# Antibody mutations against a bacterial DUF2188 domain-containing protein

The antibody Fv covers a patch of strands and loops on its target, a bacterial DUF2188 domain-containing protein. The patch is rich in arginine and histidine and includes a short glycine–alanine stretch. All structures and binding changes here are computed; none is measured.

Target: MSKRIHVVPHGSGWATRREGAARVGSTHNTQADATQAARGTAVRERGEVIIHRPDGRIRDANSYGNDPFPPKG

Starting Fv: VH: QVQLRESGPGLVKPSQTLSLTCTVSGDSITSGDYLWNWIRQRPGRGLEWIGYIDTDGSAFYNPSLRSRIAISLETAKNQLSLRLSSVSAADTAIYYCARLDDEDDDDQTVAYLAFWGQGTLVTVSS VL: DIQMTQSPSSLSASVGDRVTITCRASHNFGNNLNWYQQKPGKAPKLLIYAISRLQSGVPSRFSGSGSRTDFTLTISSLQPEDFAAYYCQQSGVLLYTFGQGTRLEIK

This is the structural model for those sequences.
Amino acid sequence: MSKRIHVVPHGSGWATRREGAARVGSTHNTQADATQAARGTAVRERGEVIIHRPDGRIRDANSYGNDPFPPKG
Amino acid sequence: QVQLRESGPGLVKPSQTLSLTCTVSGDSITSGDYLWNWIRQRPGRGLEWIGYIDTDGSAFYNPSLRSRIAISLETAKNQLSLRLSSVSAADTAIYYCARLDDEDDDDQTVAYLAFWGQGTLVTVSS
Amino acid sequence: DIQMTQSPSSLSASVGDRVTITCRASHNFGNNLNWYQQKPGKAPKLLIYAISRLQSGVPSRFSGSGSRTDFTLTISSLQPEDFAAYYCQQSGVLLYTFGQGTRLEIK
Repeated sequence: MSKRIHVVPHGSGWATRREGAARVGSTHNTQADATQAARGTAVRERGEVIIHRPDGRIRDANSYGNDPFPPKG
Repeated sequence: QVQLRESGPGLVKPSQTLSLTCTVSGDSITSGDYLWNWIRQRPGRGLEWIGYIDTDGSAFYNPSLRSRIAISLETAKNQLSLRLSSVSAADTAIYYCARLDDEDDDDQTVAYLAFWGQGTLVTVSS
Repeated sequence: DIQMTQSPSSLSASVGDRVTITCRASHNFGNNLNWYQQKPGKAPKLLIYAISRLQSGVPSRFSGSGSRTDFTLTISSLQPEDFAAYYCQQSGVLLYTFGQGTRLEIK
């Protein structure tokens, strides 16, 4: 089972969000801070971080588990 | 028993701004962790997701329309709104608001659009 | 973007037929695959969520299955009230996307 945590635009900042969830996990002022939080979760759960562009489209993934690369937008 | 109802003008002229409201009854739009969505359906076409707004006022837009969309909450009226600027005939559609619910089920999260408004037709024409 | 492609785009069937509609995603998005029914002049109605879970009040002749990128909606014995448009939709990955729809008509 792939566990993916997304870093998405949220308000004027960024948020972490588990794939499939409507609720955000945590909110952050910068993408870097949100990514760091998502990486912590991904390492613990052997999952993957999916990073989105400011326009909302998927940009990049950092795999800490089974699913190495997201599609480009 | 939440209910959603769209309202707005039936006719908008080209190049103007389309403005719609979605009135929510039976629950507060800020009392839960829901996403409040706009979806449209052009004549003879399928469903197109426009975007959502979170209860904290953060919006996320379909990039294909992002430059022309604004979604906002009007919490005092228990409403959300959609503004779509610079409209053309391609924006003629039935517009729906819908609530995305989620629930945790063991180590899985599920999310779905269980509550929809009735839809409102907007025609863009001279 | 996750493209959702339904097959067929339309079909004609008789009352009592078994009907299968497929939905194929361009990429894996997890398990949040939903199906909606839309009758003419009405808003879409949730039938199935999370691939195979029936929404309350939906008849047991509707079922969903699939995994990864391939999903199926099945109506085991078609009834007159089932003639409608059907849409798959994913809510696992932003941007949320719908299939193009399948129109089911009376033969």

Numbering is sequential along each chain, and heavy and light denote the antibody's chains. Each mutant is built on and compared with the incumbent, the best design so far. Only a predicted improvement is carried forward.

## Light Val93→Lys

Q: Light Val93, in CDR-L3, packs against target His6, Glu19 and Ile58. What happens to binding with lysine here?

A: It likely drops sharply. No reliable pose emerges, so the reason is uncertain, but a long, charged side chain may fit poorly in this partly nonpolar site.

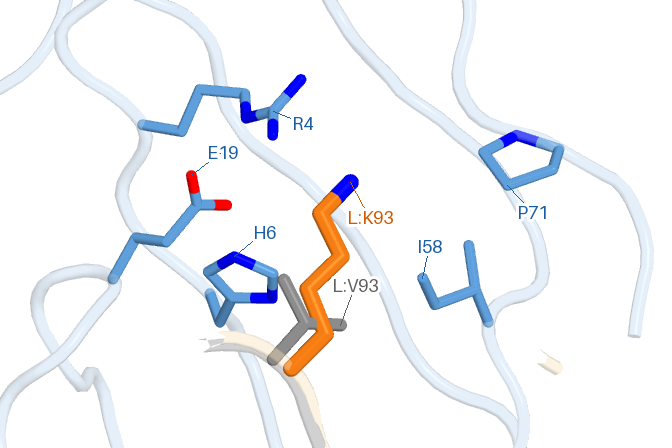
Light Val93→Lys laid onto the incumbent's pose near target His6, Glu19 and Ile58, with the old side chain gray, the new one orange and the target blue. Here and below, any dashes link polar atoms that lie close in one sampled model; some don't hold up in repeat predictions, and the text doesn't count them.

## Heavy Leu35→Glu

Q: Heavy Leu35, in CDR-H1, rests on target Ala22. Is glutamate favourable or unfavourable?

A: Unfavourable, by prediction. Glutamate still touches Ala22 and forms a salt bridge with target Arg17, but hydrogen bonds elsewhere to the backbone of target Gly11 and Gly20 disappear. The ion pair may not repay the cost of burying a charge.

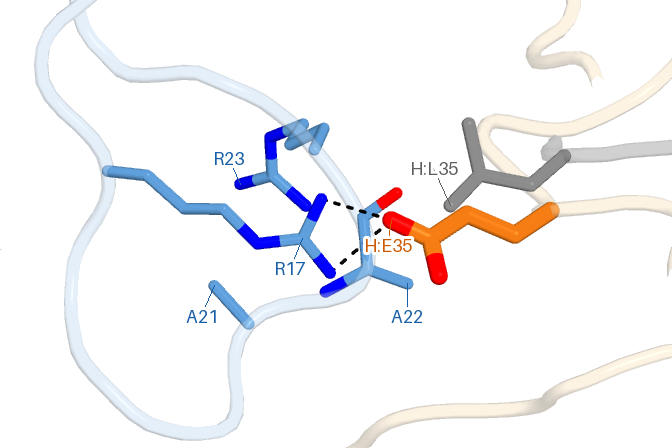
Heavy Leu35→Glu beside target Arg17 and Ala22.

## Heavy Thr109→Ile/Ala111→Ser

Q: In CDR-H3, heavy Thr109 lies against target Gly20 and Ala21, while heavy Ala111 grazes Gly20. Will this mutant hold the target less tightly?

A: No, more tightly in the model, and it becomes the incumbent. Isoleucine packs against target Arg18 and Ala21, and serine hydrogen-bonds to the Gly20 backbone. Extra nonpolar surface and a new hydroxyl could each help, outweighing contacts lost elsewhere.

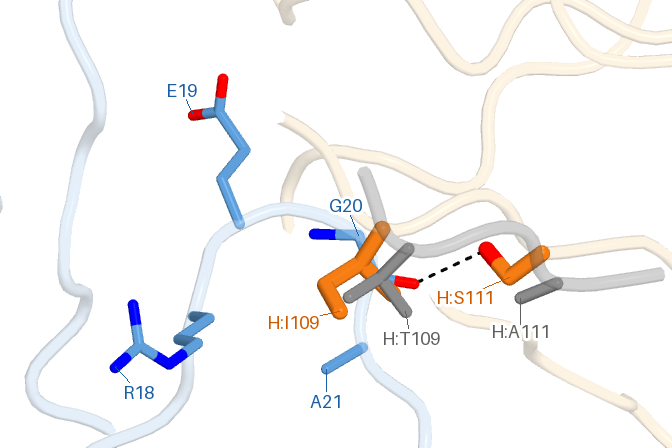
Heavy Thr109→Ile/Ala111→Ser beside target Arg18, Gly20 and Ala21.

## Light Leu94→Ser

Q: Light Leu94, in CDR-L3, contacts target Val8. Does serine make the antibody bind better?

A: No, predicted binding is worse. Serine only brushes target Val8 and Arg17, and is probably too small and polar to replace leucine's packing.

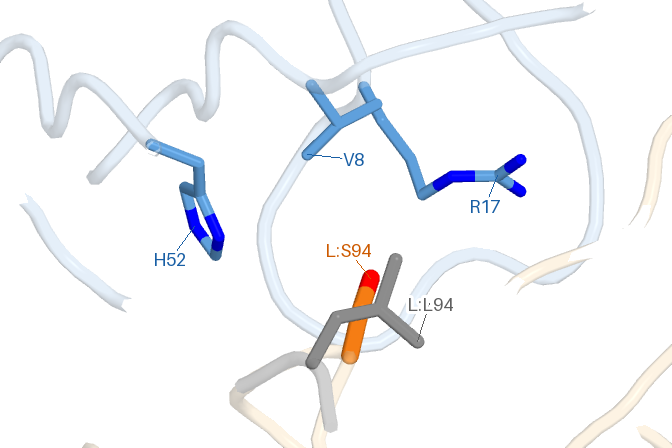
Light Leu94→Ser near target Val8, Arg17 and His52.

## Heavy Tyr52→Gln/light His27→Ile

Q: Heavy Tyr52 (CDR-H2) hydrogen-bonds to target Arg17, and light His27 (CDR-L1) rests on target Ala61. Does the mutant bind more or less avidly?

A: Less avidly, the model suggests. Isoleucine extends its contact to target Tyr64 and Gly65, but glutamine scarcely reaches Arg17, and CDR-L3 loses packing on target His6 and Val8. The missing hydrogen bond may matter, though neither mutation is isolated.

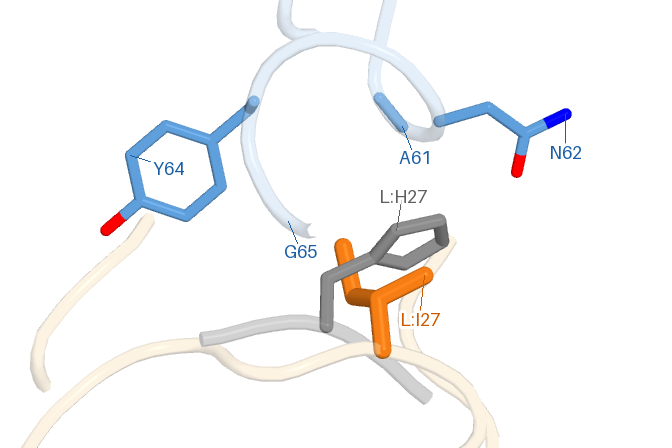
Light His27→Ile beside target Ala61, Tyr64 and Gly65.

## Light Leu94→Phe

Q: Light Leu94 sits against target Val8. What is phenylalanine likely to do to binding?

A: Likely enhance it, making this the incumbent. The ring trades Val8 for target His6 and the stretch from Arg17 to Gly20. A broad nonpolar face seems to fill this site better than leucine, consistent with serine's predicted loss.

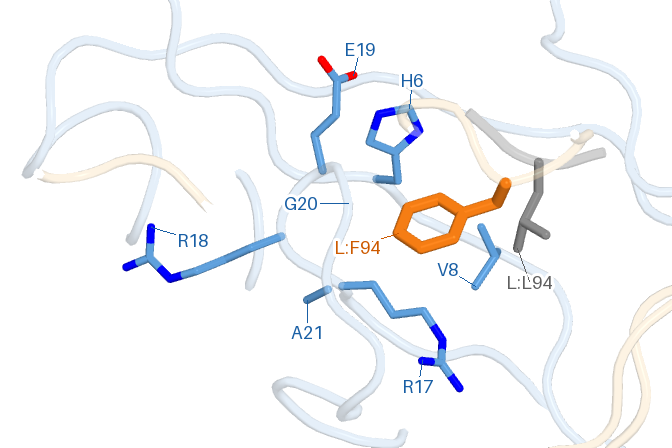
Light Leu94→Phe among target His6, Val8 and Arg17 to Ala21.

## Heavy Ser58→Arg

Q: Heavy Ser58, in CDR-H2, nestles against target His10 and hydrogen-bonds to the target Gly11 backbone. How does arginine change binding?

A: It likely falls steeply, and the model finds no dependable pose. Arginine may be too bulky for such a close approach, and it adds positive charge facing a basic surface.

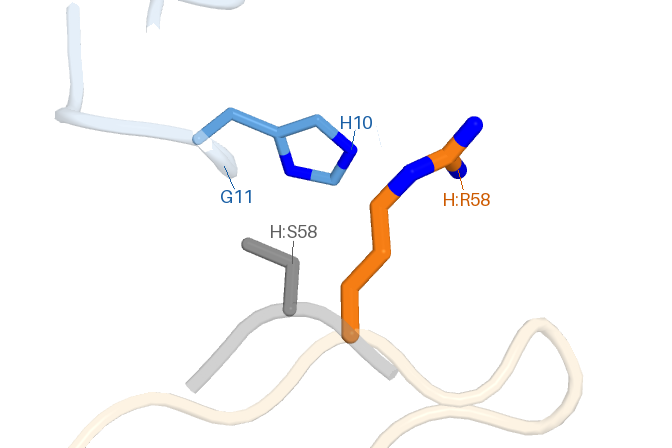
Heavy Ser58→Arg near target His10 and Gly11.

## Heavy Phe60→Leu/light Val93→Thr

Q: Heavy Phe60 (CDR-H2) touches target Pro9 and Gly56, and light Val93 touches target His6 and Ile58. Is this pair favourable or unfavourable?

A: Favourable in the prediction, so it takes over as incumbent. Leucine keeps Pro9, threonine packs against Ile58 and target Tyr64, and the light Phe29 backbone gains a hydrogen bond to Tyr64. Unlike lysine, threonine preserves valine's compact, branched shape. Other contacts are lost, and either mutation could account for the gain.

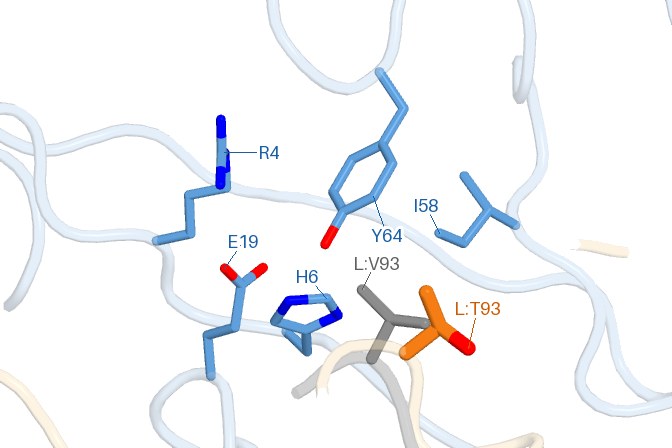
Light Val93→Thr near target His6, Ile58 and Tyr64.

## Heavy Asp104→Thr/light Gly92→Asn

Q: Heavy Asp104 (CDR-H3) grazes target Arg23, while light Gly92 (CDR-L3) skims target His6, Glu19, Gly20 and Tyr64. Will the target be held less tightly?

A: Yes, less tightly by prediction. Threonine makes no lasting contact. Asparagine hydrogen-bonds to Glu19 and, through its backbone, to Gly20, but the light Phe29 bond to Tyr64 and light Phe94 packing on His6 vanish. Replacing glycine may shift the loop, or the lost negative charge may matter.

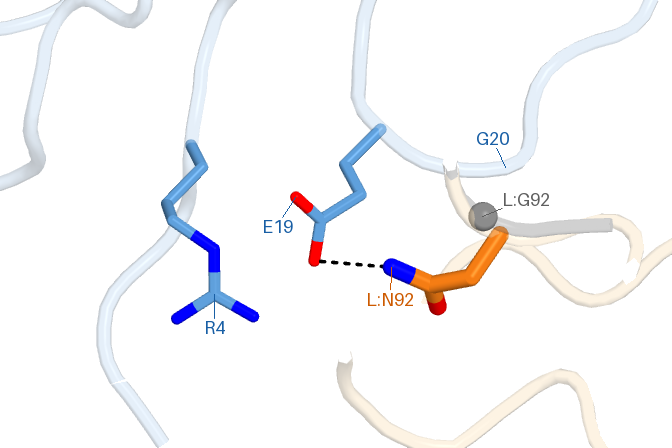
Light Gly92→Asn near target Arg4, Glu19 and Gly20.

## Light Asn28→Arg

Q: Light Asn28, in CDR-L1, has only glancing contact with target Tyr64 and Gly65. Does arginine improve binding?

A: No, predicted binding stays about the same, and the incumbent stands. Arginine merely brushes those residues and target Asn66, suggesting a peripheral position.

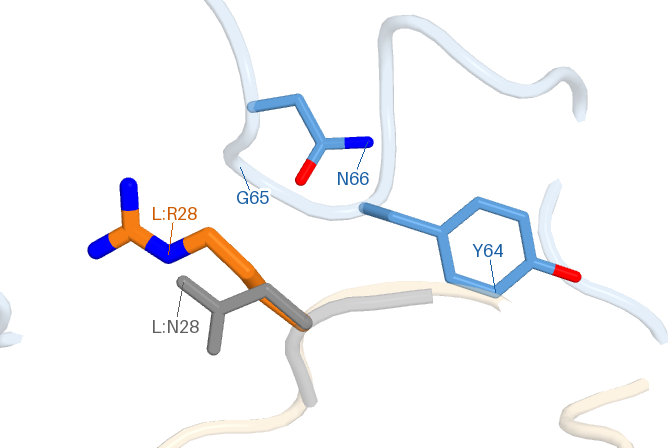
Light Asn28→Arg beside target Tyr64, Gly65 and Asn66.

## Heavy Leu35→Arg/light Phe94→Tyr

Q: Heavy Leu35 contacts target Ala22, and light Phe94 lies against target His6, Arg17, Glu19 and Gly20. Is binding more or less avid after these mutations?

A: Far less avid, it is predicted, with no trustworthy pose. Like glutamate, arginine puts a charge at heavy 35, and it might also repel target Arg17. Tyrosine's hydroxyl could be hard to bury. Their effects cannot be separated.

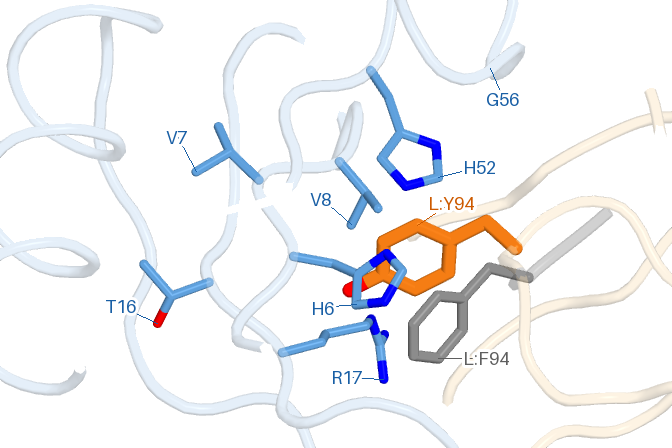
Light Phe94→Tyr laid onto the incumbent's pose near target His6, Val8 and Arg17.

## Heavy Asp102→Leu/light Gly92→Phe

Q: Heavy Asp102 (CDR-H3) forms a salt bridge with target Arg23 and hydrogen-bonds to the target Ala22 backbone. Light Gly92 lies loosely beside target Glu19 and Gly20. What is this pair likely to do?

A: Likely diminish binding greatly. The model settles on no convincing pose. Leucine's side chain can make neither of aspartate's polar bonds, and phenylalanine may crowd CDR-L3; either could be responsible.

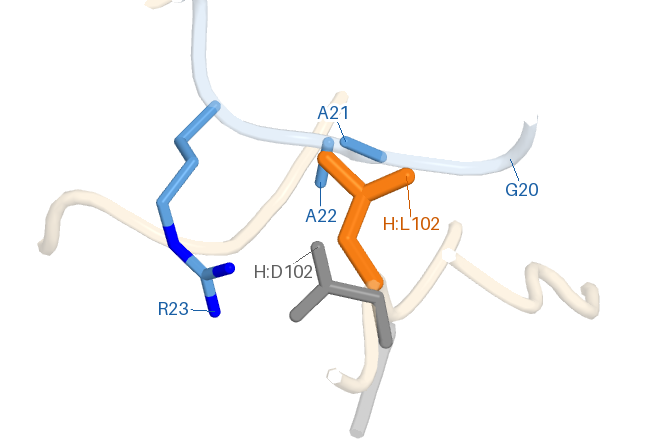
Heavy Asp102→Leu laid onto the incumbent's pose beside target Ala22 and Arg23.

## Light Phe94→Leu/Tyr96→Lys

Q: Light Phe94 spans target His6, Arg17, Glu19 and Gly20, whereas nearby light Tyr96 has no stable target contact. What becomes of binding in this mutant?

A: It likely goes down a long way. Leucine touches target Val8, Pro9 and Arg17, giving up most of the ring's contacts, and lysine finds no partner. Leucine has already fared worse than phenylalanine here, but the size of the drop hints that Tyr96 matters too, perhaps by supporting the loop.

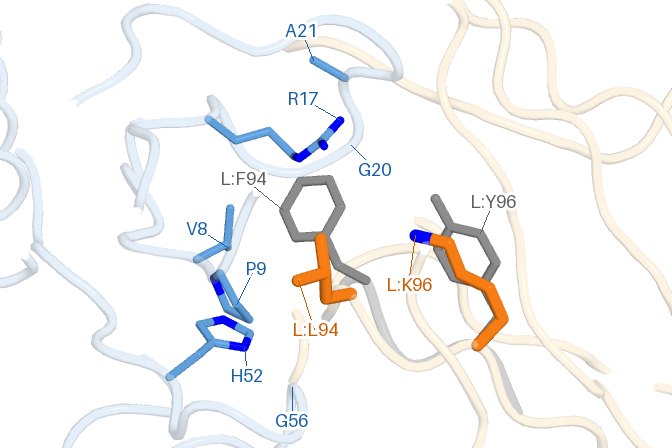
Light Phe94→Leu/Tyr96→Lys near target Val8, Pro9 and Arg17.

## Heavy Ser58→Asn/light Thr93→Met

Q: Heavy Ser58 meets target His10 and Gly11, and light Thr93 meets target Ile58 and Tyr64. Are these mutations favourable or unfavourable?

A: Unfavourable, as modelled. Asparagine keeps serine's contacts and hydrogen-bonds to His10, but heavy Asp54 and Asp56 lose His10, and Asp54 loses its salt bridge to target Arg17. Methionine keeps Ile58 and swaps Tyr64 for target Arg4 and His6. Both sites may prefer short side chains, as the earlier arginine and lysine suggest.

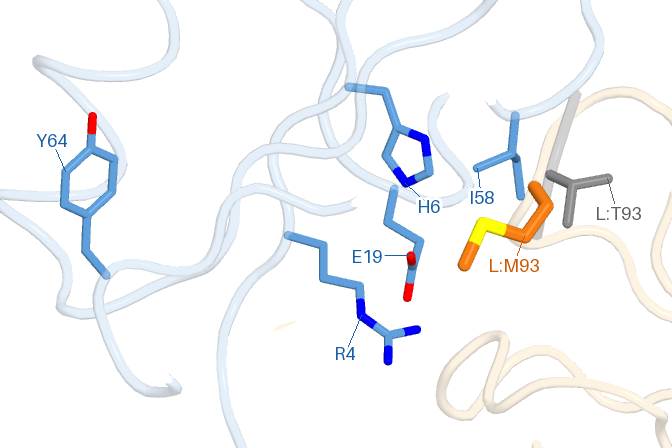
Light Thr93→Met among target Arg4, His6, Ile58 and Tyr64.

## Heavy Asp56→Lys/light Gly92→Leu

Q: Heavy Asp56 (CDR-H2) hydrogen-bonds to target His10, and light Gly92 makes only faint contacts around target Glu19. Will the target be bound less tightly?

A: Yes, much less tightly in the model. Lysine has no steady partner, and although heavy Asp54 picks up a hydrogen bond to His10, its salt bridge to target Arg17 breaks. Leucine packs against Glu19, while light Phe29 loses its bond to target Tyr64. Charge reversal and loop crowding are both plausible causes.

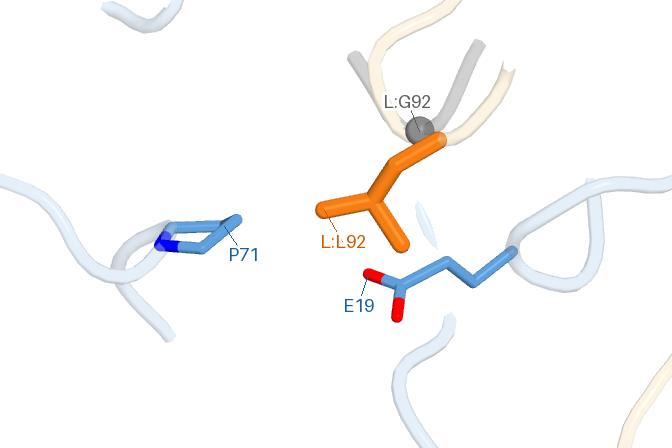
Light Gly92→Leu near target Glu19 and Pro71.

## What the target wants from a binder

The best design carries heavy Phe60→Leu/Thr109→Ile/Ala111→Ser and light Val93→Thr/Leu94→Phe. It is predicted to bind far better than the starting Fv, with a confidently modelled interface.

Final Fv: VH: QVQLRESGPGLVKPSQTLSLTCTVSGDSITSGDYLWNWIRQRPGRGLEWIGYIDTDGSALYNPSLRSRIAISLETAKNQLSLRLSSVSAADTAIYYCARLDDEDDDDQIVSYLAFWGQGTLVTVSS VL: DIQMTQSPSSLSASVGDRVTITCRASHNFGNNLNWYQQKPGKAPKLLIYAISRLQSGVPSRFSGSGSRTDFTLTISSLQPEDFAAYYCQQSGTFLYTFGQGTRLEIK

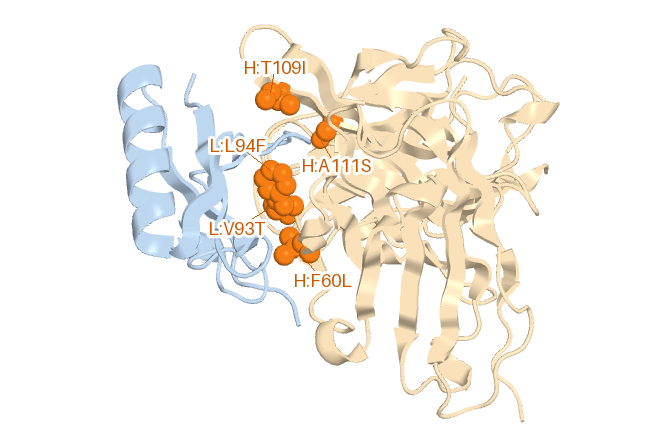
The final complex, with the target pale blue, the antibody pale orange and the changed side chains as orange spheres.

The predictions favor phenylalanine at light 94, against target His6 and the Arg17–Gly20 stretch, with a compact branched residue at light 93 against target Ile58. They favor leucine at heavy 35 over target Ala22, and small serine at heavy 58 beside target His10 and Gly11.

Heavy Ile109 packs on the target's glycine–alanine loop while heavy Ser111 bonds to its backbone, though these are supported only as a pair. The same caution applies to light Thr93 and heavy Leu60, which covers target Pro9.

Acidic side chains meet the basic surface: heavy Asp33 and Asp102 pair with target Arg23, heavy Asp54 with target Arg17, heavy Asp107 with target Lys3 and light Asp1 with target Arg57, while heavy Asp56 hydrogen-bonds to target His10.

The predictions discourage charge at heavy 35 and long basic side chains at heavy 58 or light 93. On evidence from paired mutations only, they also discourage replacing heavy Tyr52, the aspartates at heavy 56, 102 and 104, or light Gly92 and Tyr96. A new salt bridge or hydrogen bond may not pay when it displaces contacts already in place.